What a designed minibinder needs to hold a P-II family nitrogen regulator

The target is a P-II family nitrogen regulator from Eubacteriales, possibly one domain of it: MNKIYKVEIITRPELFDDLKEALNYLGVNGMTVSDVNGCGMQKGHTYYRGVKRDVNLIKKIKVTVVVSEIPYEEVLKTVEKCLKTGTVGDGKCFVTEVVDVLRIRTGERGVAALMGANEC
The starting design is an 84-residue minibinder: DERVFYLDEGDLRVLVRIRDDRVRIYLQDDDFSFYTSARRRPRGRFIFFDRARRFLFLFDDNEVFVFFRRDGKLRIRRLRERRQ

Every structure, contact and change in binding described here was computed by a structure prediction model; none was measured in a laboratory.

1. Q: The first variant carries R43S and F49I. R43 sits in a binder loop with no steady contact to the target, while F49, on strand 5, rests against the target's Y25. What happens when both change? A: The variant is far superior by the score, and both replacements enter the working design. S43 still touches nothing steadily, but I49 reaches E21 as well as Y25. Nearby, L56 now meets A22 and L74 meets L26. Perhaps the smaller, more flexible isoleucine lets the surfaces close up, though the pair was not separated.

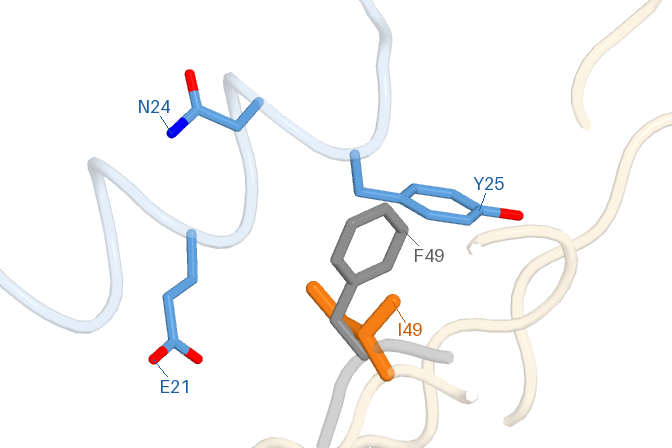
Close-up of F49I near target residues E21, N24 and Y25, with the old side chain in gray, the new one in orange and the target in blue. Throughout, dashed lines are the polar contacts of just the one model drawn; only those that persist from model to model count as bonds in the text.

2. Q: Two neighboring loop residues change next, through R54V and F55K. The backbone of R54 hydrogen-bonds to the target's Y25, and the F55 side chain only grazes that same tyrosine. Does the loop tolerate the pair? A: No: predicted binding is far weaker, and the working design stays as it was. The model settles on no reliable placement, so there are no new contacts to read. One possible factor is that K55 puts a charge where a greasy ring had been.

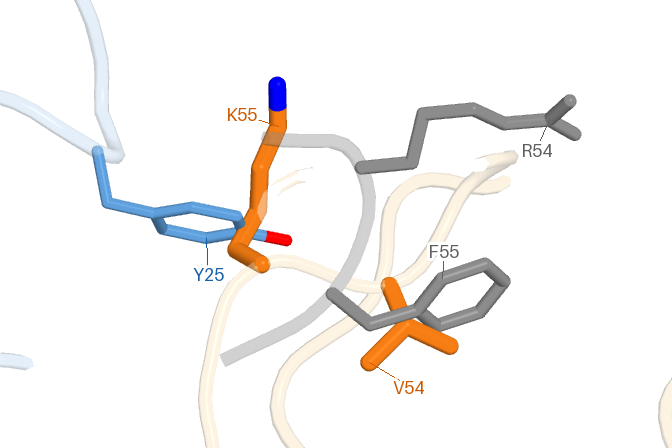
Close-up of R54V and F55K, laid onto the earlier design's pose, with target residue Y25.

3. Q: What do L56Y and F68L do? L56, on strand 6, lies against A22 and Y25 of the target. F68, on strand 7, offers Y25 a hydrogen bond from its backbone. A: Together they are predicted to impair binding severely, and neither is kept. The variant has no dependable modelled pose. Tyrosine is bulkier than leucine and adds a polar hydroxyl, which may suit the contact with A22 poorly; the share due to F68L is unknown.

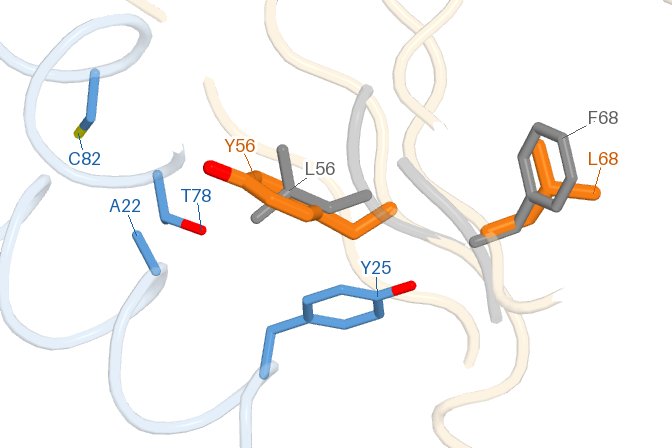
Close-up of L56Y and F68L with target residues A22, Y25, T78 and C82.

4. Q: Here R41S joins L56R. In the working design, the loop residue R41 forms a salt bridge with the target's D18, and L56 covers A22 and Y25. Can the binder give up one charge and add another? A: This variant is expected to be a much weaker binder, so both positions revert. Its placement is too uncertain to show new contacts. S41 cannot pair with D18 by charge, and R56 brings a charge into a nonpolar contact; either could contribute.

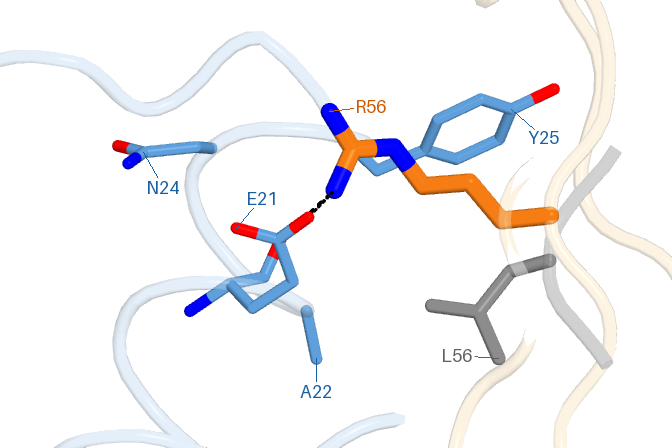
Close-up of L56R with target residues E21, A22, N24 and Y25.

5. Q: L58I and F65Y alter two residues that lie over the same part of the target. L58, on strand 6, touches K81 and C82, and F65, on strand 7, touches K81. What is the effect? A: The pair is predicted to be helpful, and both replacements join the working design. I58 and Y65 keep the contacts of the residues they replace. Elsewhere, I47 loses C82, R69 loses a side-chain hydrogen bond to the backbone of L26, and L74 loses a backbone hydrogen bond to E74. The listed contacts therefore do not explain the gain.

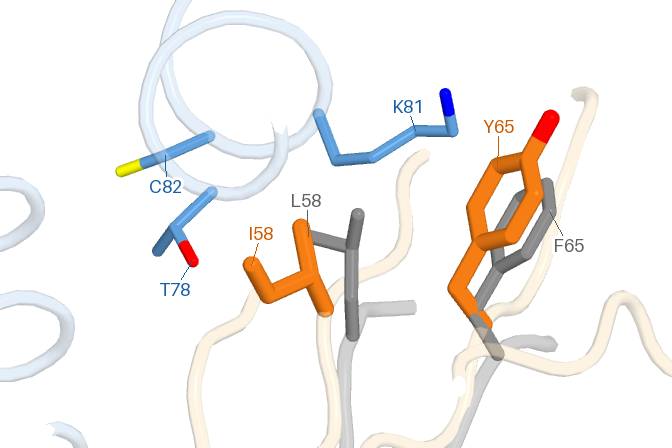
Close-up of L58I and F65Y with target residues T78, K81 and C82.

6. Q: R41S returns, this time with I49F. R41 holds its salt bridge to D18, and I49 lies against E21 and Y25. Would an aromatic ring at 49 serve in this context? A: By the score the variant is far inferior, and the working design keeps R41 and I49. S41 still hydrogen-bonds to D18, but without a charge of its own. F49 loses E21 and only skims Y25. The larger, stiffer ring seems to fit less well than isoleucine, although the two effects are not isolated.

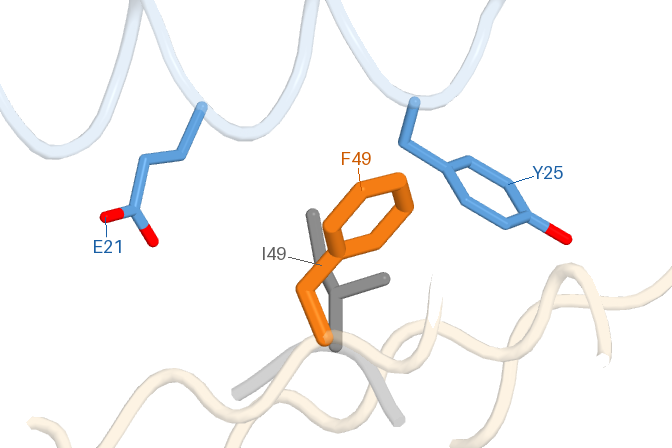
Close-up of I49F with target residues E21 and Y25.

7. Q: R53K and L56F are both conservative in character. R53, in a loop, brushes N24 and Y25, and L56 rests on A22 and Y25. Does keeping the charge and the greasiness keep the binding? A: Not fully. Predicted binding is weaker, and the replacements are set aside. K53 and F56 touch the same target residues as before, so the contacts leave the loss unexplained. A bulkier ring at 56 may simply fit less neatly.

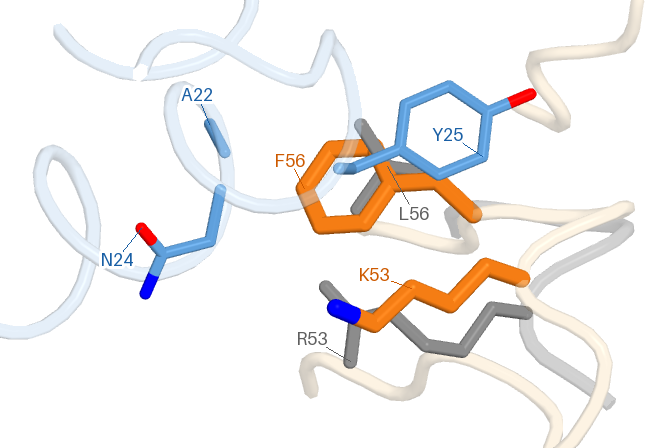
Close-up of R53K and L56F with target residues A22, N24 and Y25.

8. Q: L56I and F67L trade one hydrophobic side chain for another. L56 meets A22 and Y25. F67, on strand 7, covers Y25, T78 and K81, and its backbone hydrogen-bonds to Y25. Is greasiness enough? A: The pair is predicted to be very harmful and is dropped. No trustworthy pose emerges. L67 lacks the aromatic ring that spans three target residues, and I56 has leucine's size but a different shape; which matters more is open.

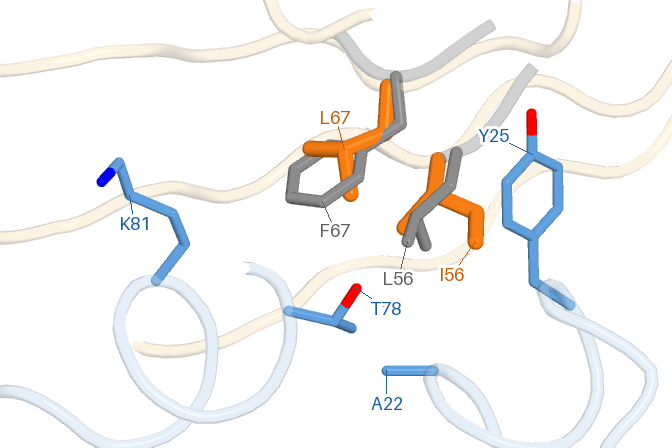
Close-up of L56I and F67L, laid onto the earlier design's pose, with target residues A22, Y25, T78 and K81.

9. Q: Y65F undoes one earlier replacement, while R69S is new. Y65 lies against K81, and R69, also on strand 7, forms a salt bridge with the target's E74. How does the binder fare? A: Much worse: it is expected to bind far more weakly, and Y65 and R69 stay. The model cannot place the variant with confidence. Serine has no charge to answer E74, a plausible cause, but the contribution of Y65F cannot be separated.

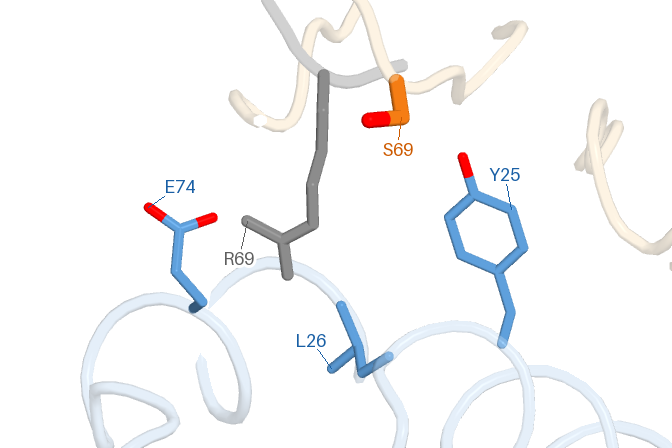
Close-up of R69S with target residues Y25, L26 and E74.

10. Q: R69A and L74Y change both binder residues that meet E74. R69 makes the salt bridge, and L74, on strand 8, touches L26 and E74. Can a tyrosine make up for the lost arginine? A: There is no sign of it. The variant is far inferior by the score and is not carried forward, and its pose is unreliable. Alanine removes the positive charge opposite E74, and tyrosine adds bulk and a hydroxyl at L26; both may hurt.

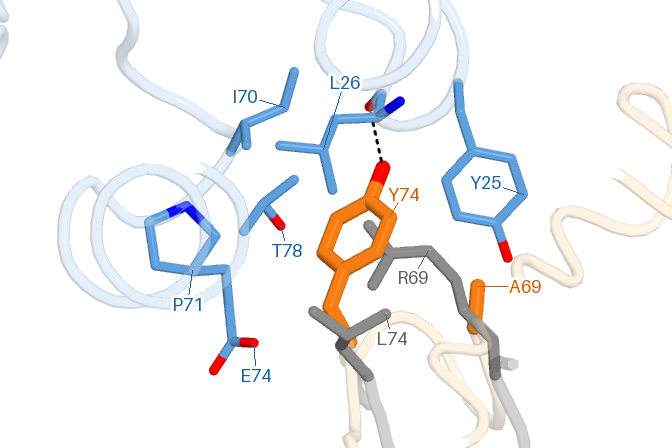
Close-up of R69A and L74Y with target residues Y25, L26, I70, P71, E74 and T78.

11. Q: I47V trims a strand 5 side chain that rests on D18, and D60T replaces a loop aspartate with no steady target contact. Do such modest changes register? A: They do: the variant is predicted to improve binding, and both replacements are kept. V47 touches E21 as well as D18, and T60 just reaches K81. The slimmer valine may allow a closer fit, but D60T could also share the credit.

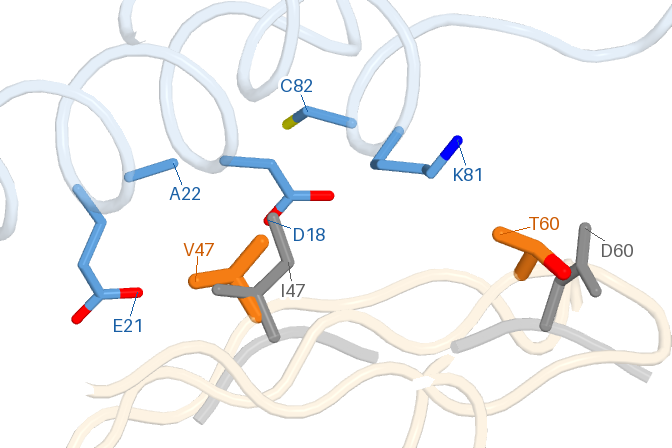
Close-up of I47V and D60T with target residues D18, E21, A22, K81 and C82.

12. Q: What follows from R41I and F55D? R41 pairs with D18 through a salt bridge, and F55 grazes Y25. A: Predicted binding is much weaker, and the working design is unchanged. The modelled placement is too unsure to yield contacts. Isoleucine cannot balance the charge of D18, and D55 adds a negative charge to a binder that faces several acidic target residues.

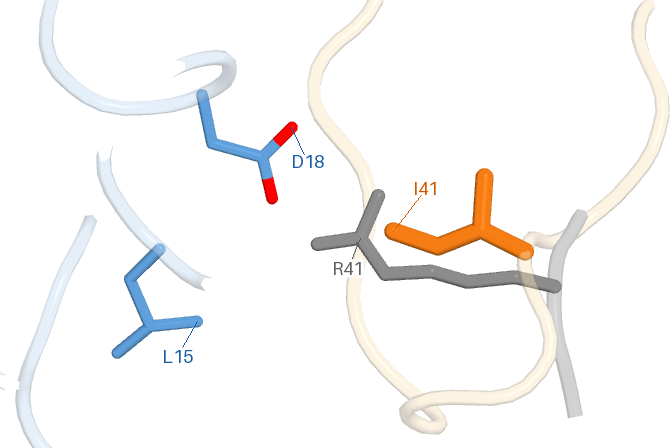
Close-up of R41I, laid onto the earlier design's pose, with target residues L15 and D18.

13. Q: F46H and F55I both fall on residues at the margin. F46, on strand 5, makes slight contact with D18, and F55 makes slight contact with Y25. Are they free to vary? A: Apparently not as a pair, since the variant is expected to be a far weaker binder and is rejected. H46 and I55 keep the same faint contacts, while L74 loses L26. That single loss hardly accounts for so large a drop, so the cause remains unclear.

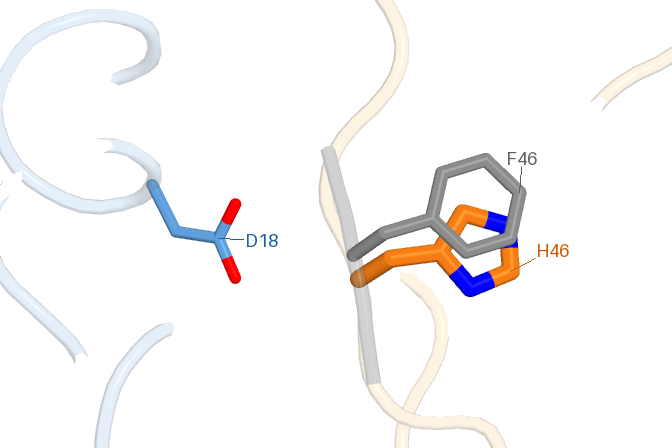
Close-up of F46H with target residue D18.

14. Q: F55Q and R69Q place the same polar, uncharged side chain at two positions. F55 skims Y25, and R69 holds E74 by a salt bridge. Is polarity a fair substitute? A: The pair is predicted to be strongly harmful, and F55 and R69 remain. No clear pose is available. Glutamine can hydrogen-bond but carries no charge to match E74, which may be part of the problem.

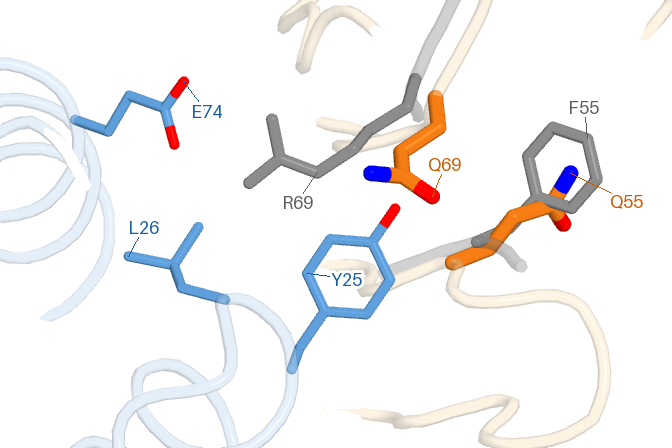
Close-up of F55Q and R69Q, laid onto the earlier design's pose, with target residues Y25, L26 and E74.

15. Q: L56I and L74F keep both sites hydrophobic. L56 lies on A22 and Y25, and L74 on L26 and E74. Does the shape of the side chain matter? A: It seems to. By the score this variant is far inferior, and the two leucines stay. Its placement is not dependable. Isoleucine branches differently and phenylalanine is larger, so a mismatch in shape is a reasonable guess at either site.

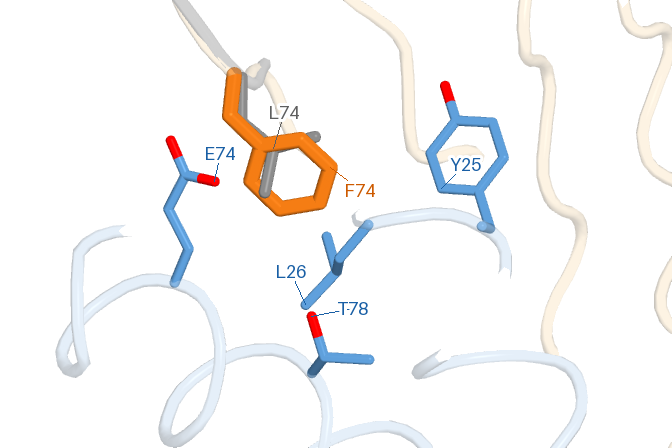
Close-up of L74F, laid onto the earlier design's pose, with target residues Y25, L26, E74 and T78.

16. Q: R45W and R69K test two arginines. The side chain of the loop residue R45 hydrogen-bonds to the backbone of C82 and K84, and R69 forms the salt bridge with E74. What if one becomes aromatic and the other lysine? A: Binding is predicted to suffer badly, and both arginines are retained. The variant lacks a convincing pose. Tryptophan has far less hydrogen-bonding capacity than arginine. K69 keeps the positive charge, so loss of charge there cannot be the reason.

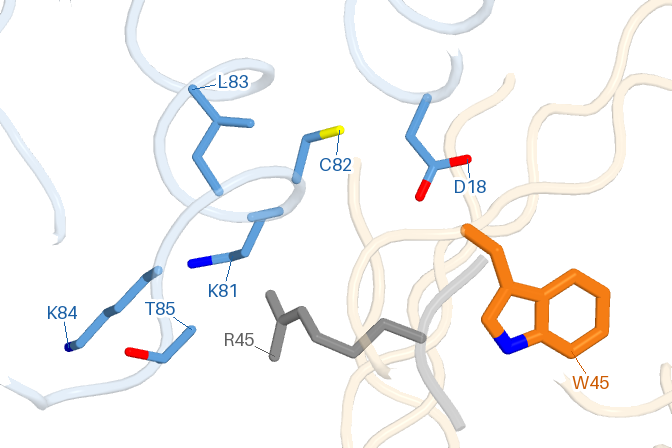
Close-up of R45W, laid onto the earlier design's pose, with target residues D18, K81, C82, L83, K84 and T85.

17. Q: R41W removes the partner of D18, and F67Y adds a hydroxyl to the ring that covers Y25, T78 and K81. Can new contacts pay for old ones? A: Not by this prediction: the variant is a much weaker binder in the model and is discarded. Y67 keeps its backbone bond to Y25, hydrogen-bonds to T78 and gains L26 but loses K81. R53 gains a salt bridge with E21, and R45 gains T85. Against that, W41 holds nothing steadily, R69 trades its salt bridge with E74 for a hydrogen bond to the backbone of Y25, R45 loses its bond to C82, and L74 loses L26. Losing two salt bridges probably outweighs the gains.

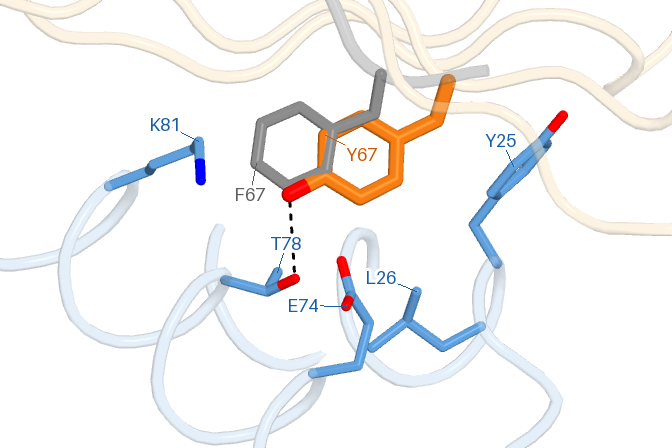
Close-up of F67Y with target residues Y25, L26, E74, T78 and K81.

18. Q: F67L and L74Q alter neighbors in the interface. F67 covers Y25, T78 and K81 and bonds to Y25 through its backbone; L74 touches L26 and E74. How much can this patch change? A: Very little, it appears. The variant is predicted to impair binding greatly, and the working design stands. The model finds no firm placement. The pair removes an aromatic ring and puts a polar group beside L26, and either change may weaken the patch.

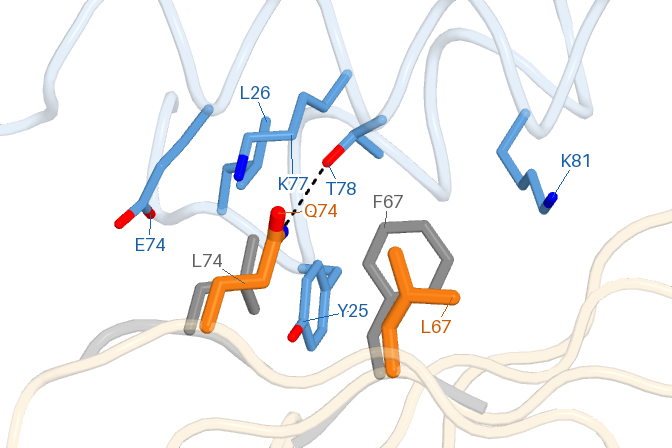
Close-up of F67L and L74Q with target residues Y25, L26, E74, K77, T78 and K81.

19. Q: V47I restores an earlier residue, and Y65M replaces a ring with a flexible chain. V47 touches D18 and E21, and Y65 touches K81. Is either change neutral? A: Together they are inferior by the score, though not drastically, and V47 and Y65 stay. I47 loses E21, while M65 still meets K81. R45 gains a hydrogen bond to the backbone of K81, but R41 loses its salt bridge with D18, a likely part of the cost.

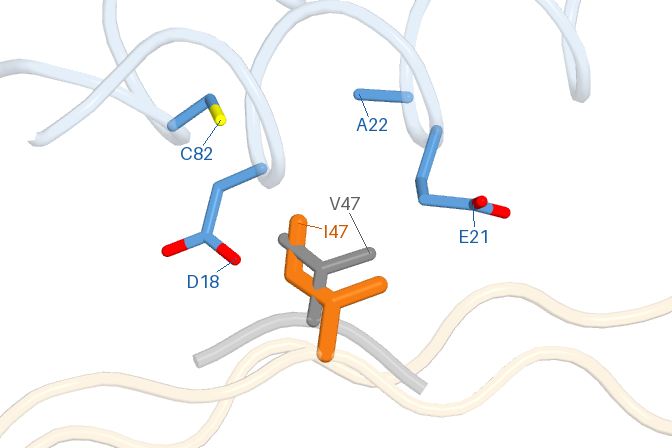
Close-up of V47I with target residues D18, E21, A22 and C82.

The best design overall is therefore the working design from variant 11, which carries R43S, F49I, L58I, F65Y, I47V and D60T. It is far superior to the start by the score, and its interface is modelled with confidence: DERVFYLDEGDLRVLVRIRDDRVRIYLQDDDFSFYTSARRRPSGRFVFIDRARRFLFIFTDNEVYVFFRRDGKLRIRRLRERRQ

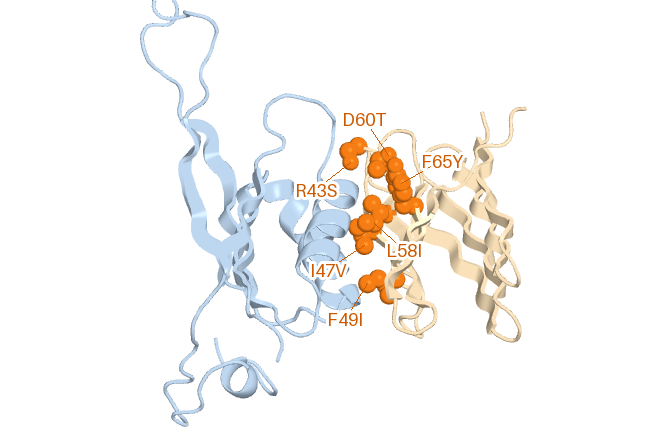
The whole final complex, with the target in pale blue, the binder in pale orange and the side chains that differ from the start as orange spheres.

What does this target want from a binder? The predictions favor positive side chains opposite its acidic residues: R41 for D18 and R69 for E74. Every variant that replaces either arginine fares far worse, though always alongside a second change. Even lysine at 69 is no proven substitute, because it came with R45W. At 45, they favor an arginine that can hydrogen-bond to the backbone of C82 and K84.

Around Y25, A22 and L26, the predictions favor closely fitted hydrophobic side chains: I49, L56, F67 and L74. At 56, tyrosine, arginine, isoleucine and phenylalanine all appear in weaker variants, with phenylalanine the mildest case. At 67, neither leucine nor tyrosine matches phenylalanine, and at 74, tyrosine, phenylalanine and glutamine all accompany large losses. Near D18 and E21, a slim valine at 47 looks preferable to isoleucine, and over K81 and C82, I58 and Y65 serve well; these preferences also come from paired changes.

What to avoid, on this evidence, is removing the arginines that face acids, placing charged or polar groups in the hydrophobic patch, and assuming that any greasy side chain will do. F55 deserves caution too: lysine, aspartate, isoleucine and glutamine there all coincide with much weaker predicted binding, for reasons its faint contact with Y25 does not reveal.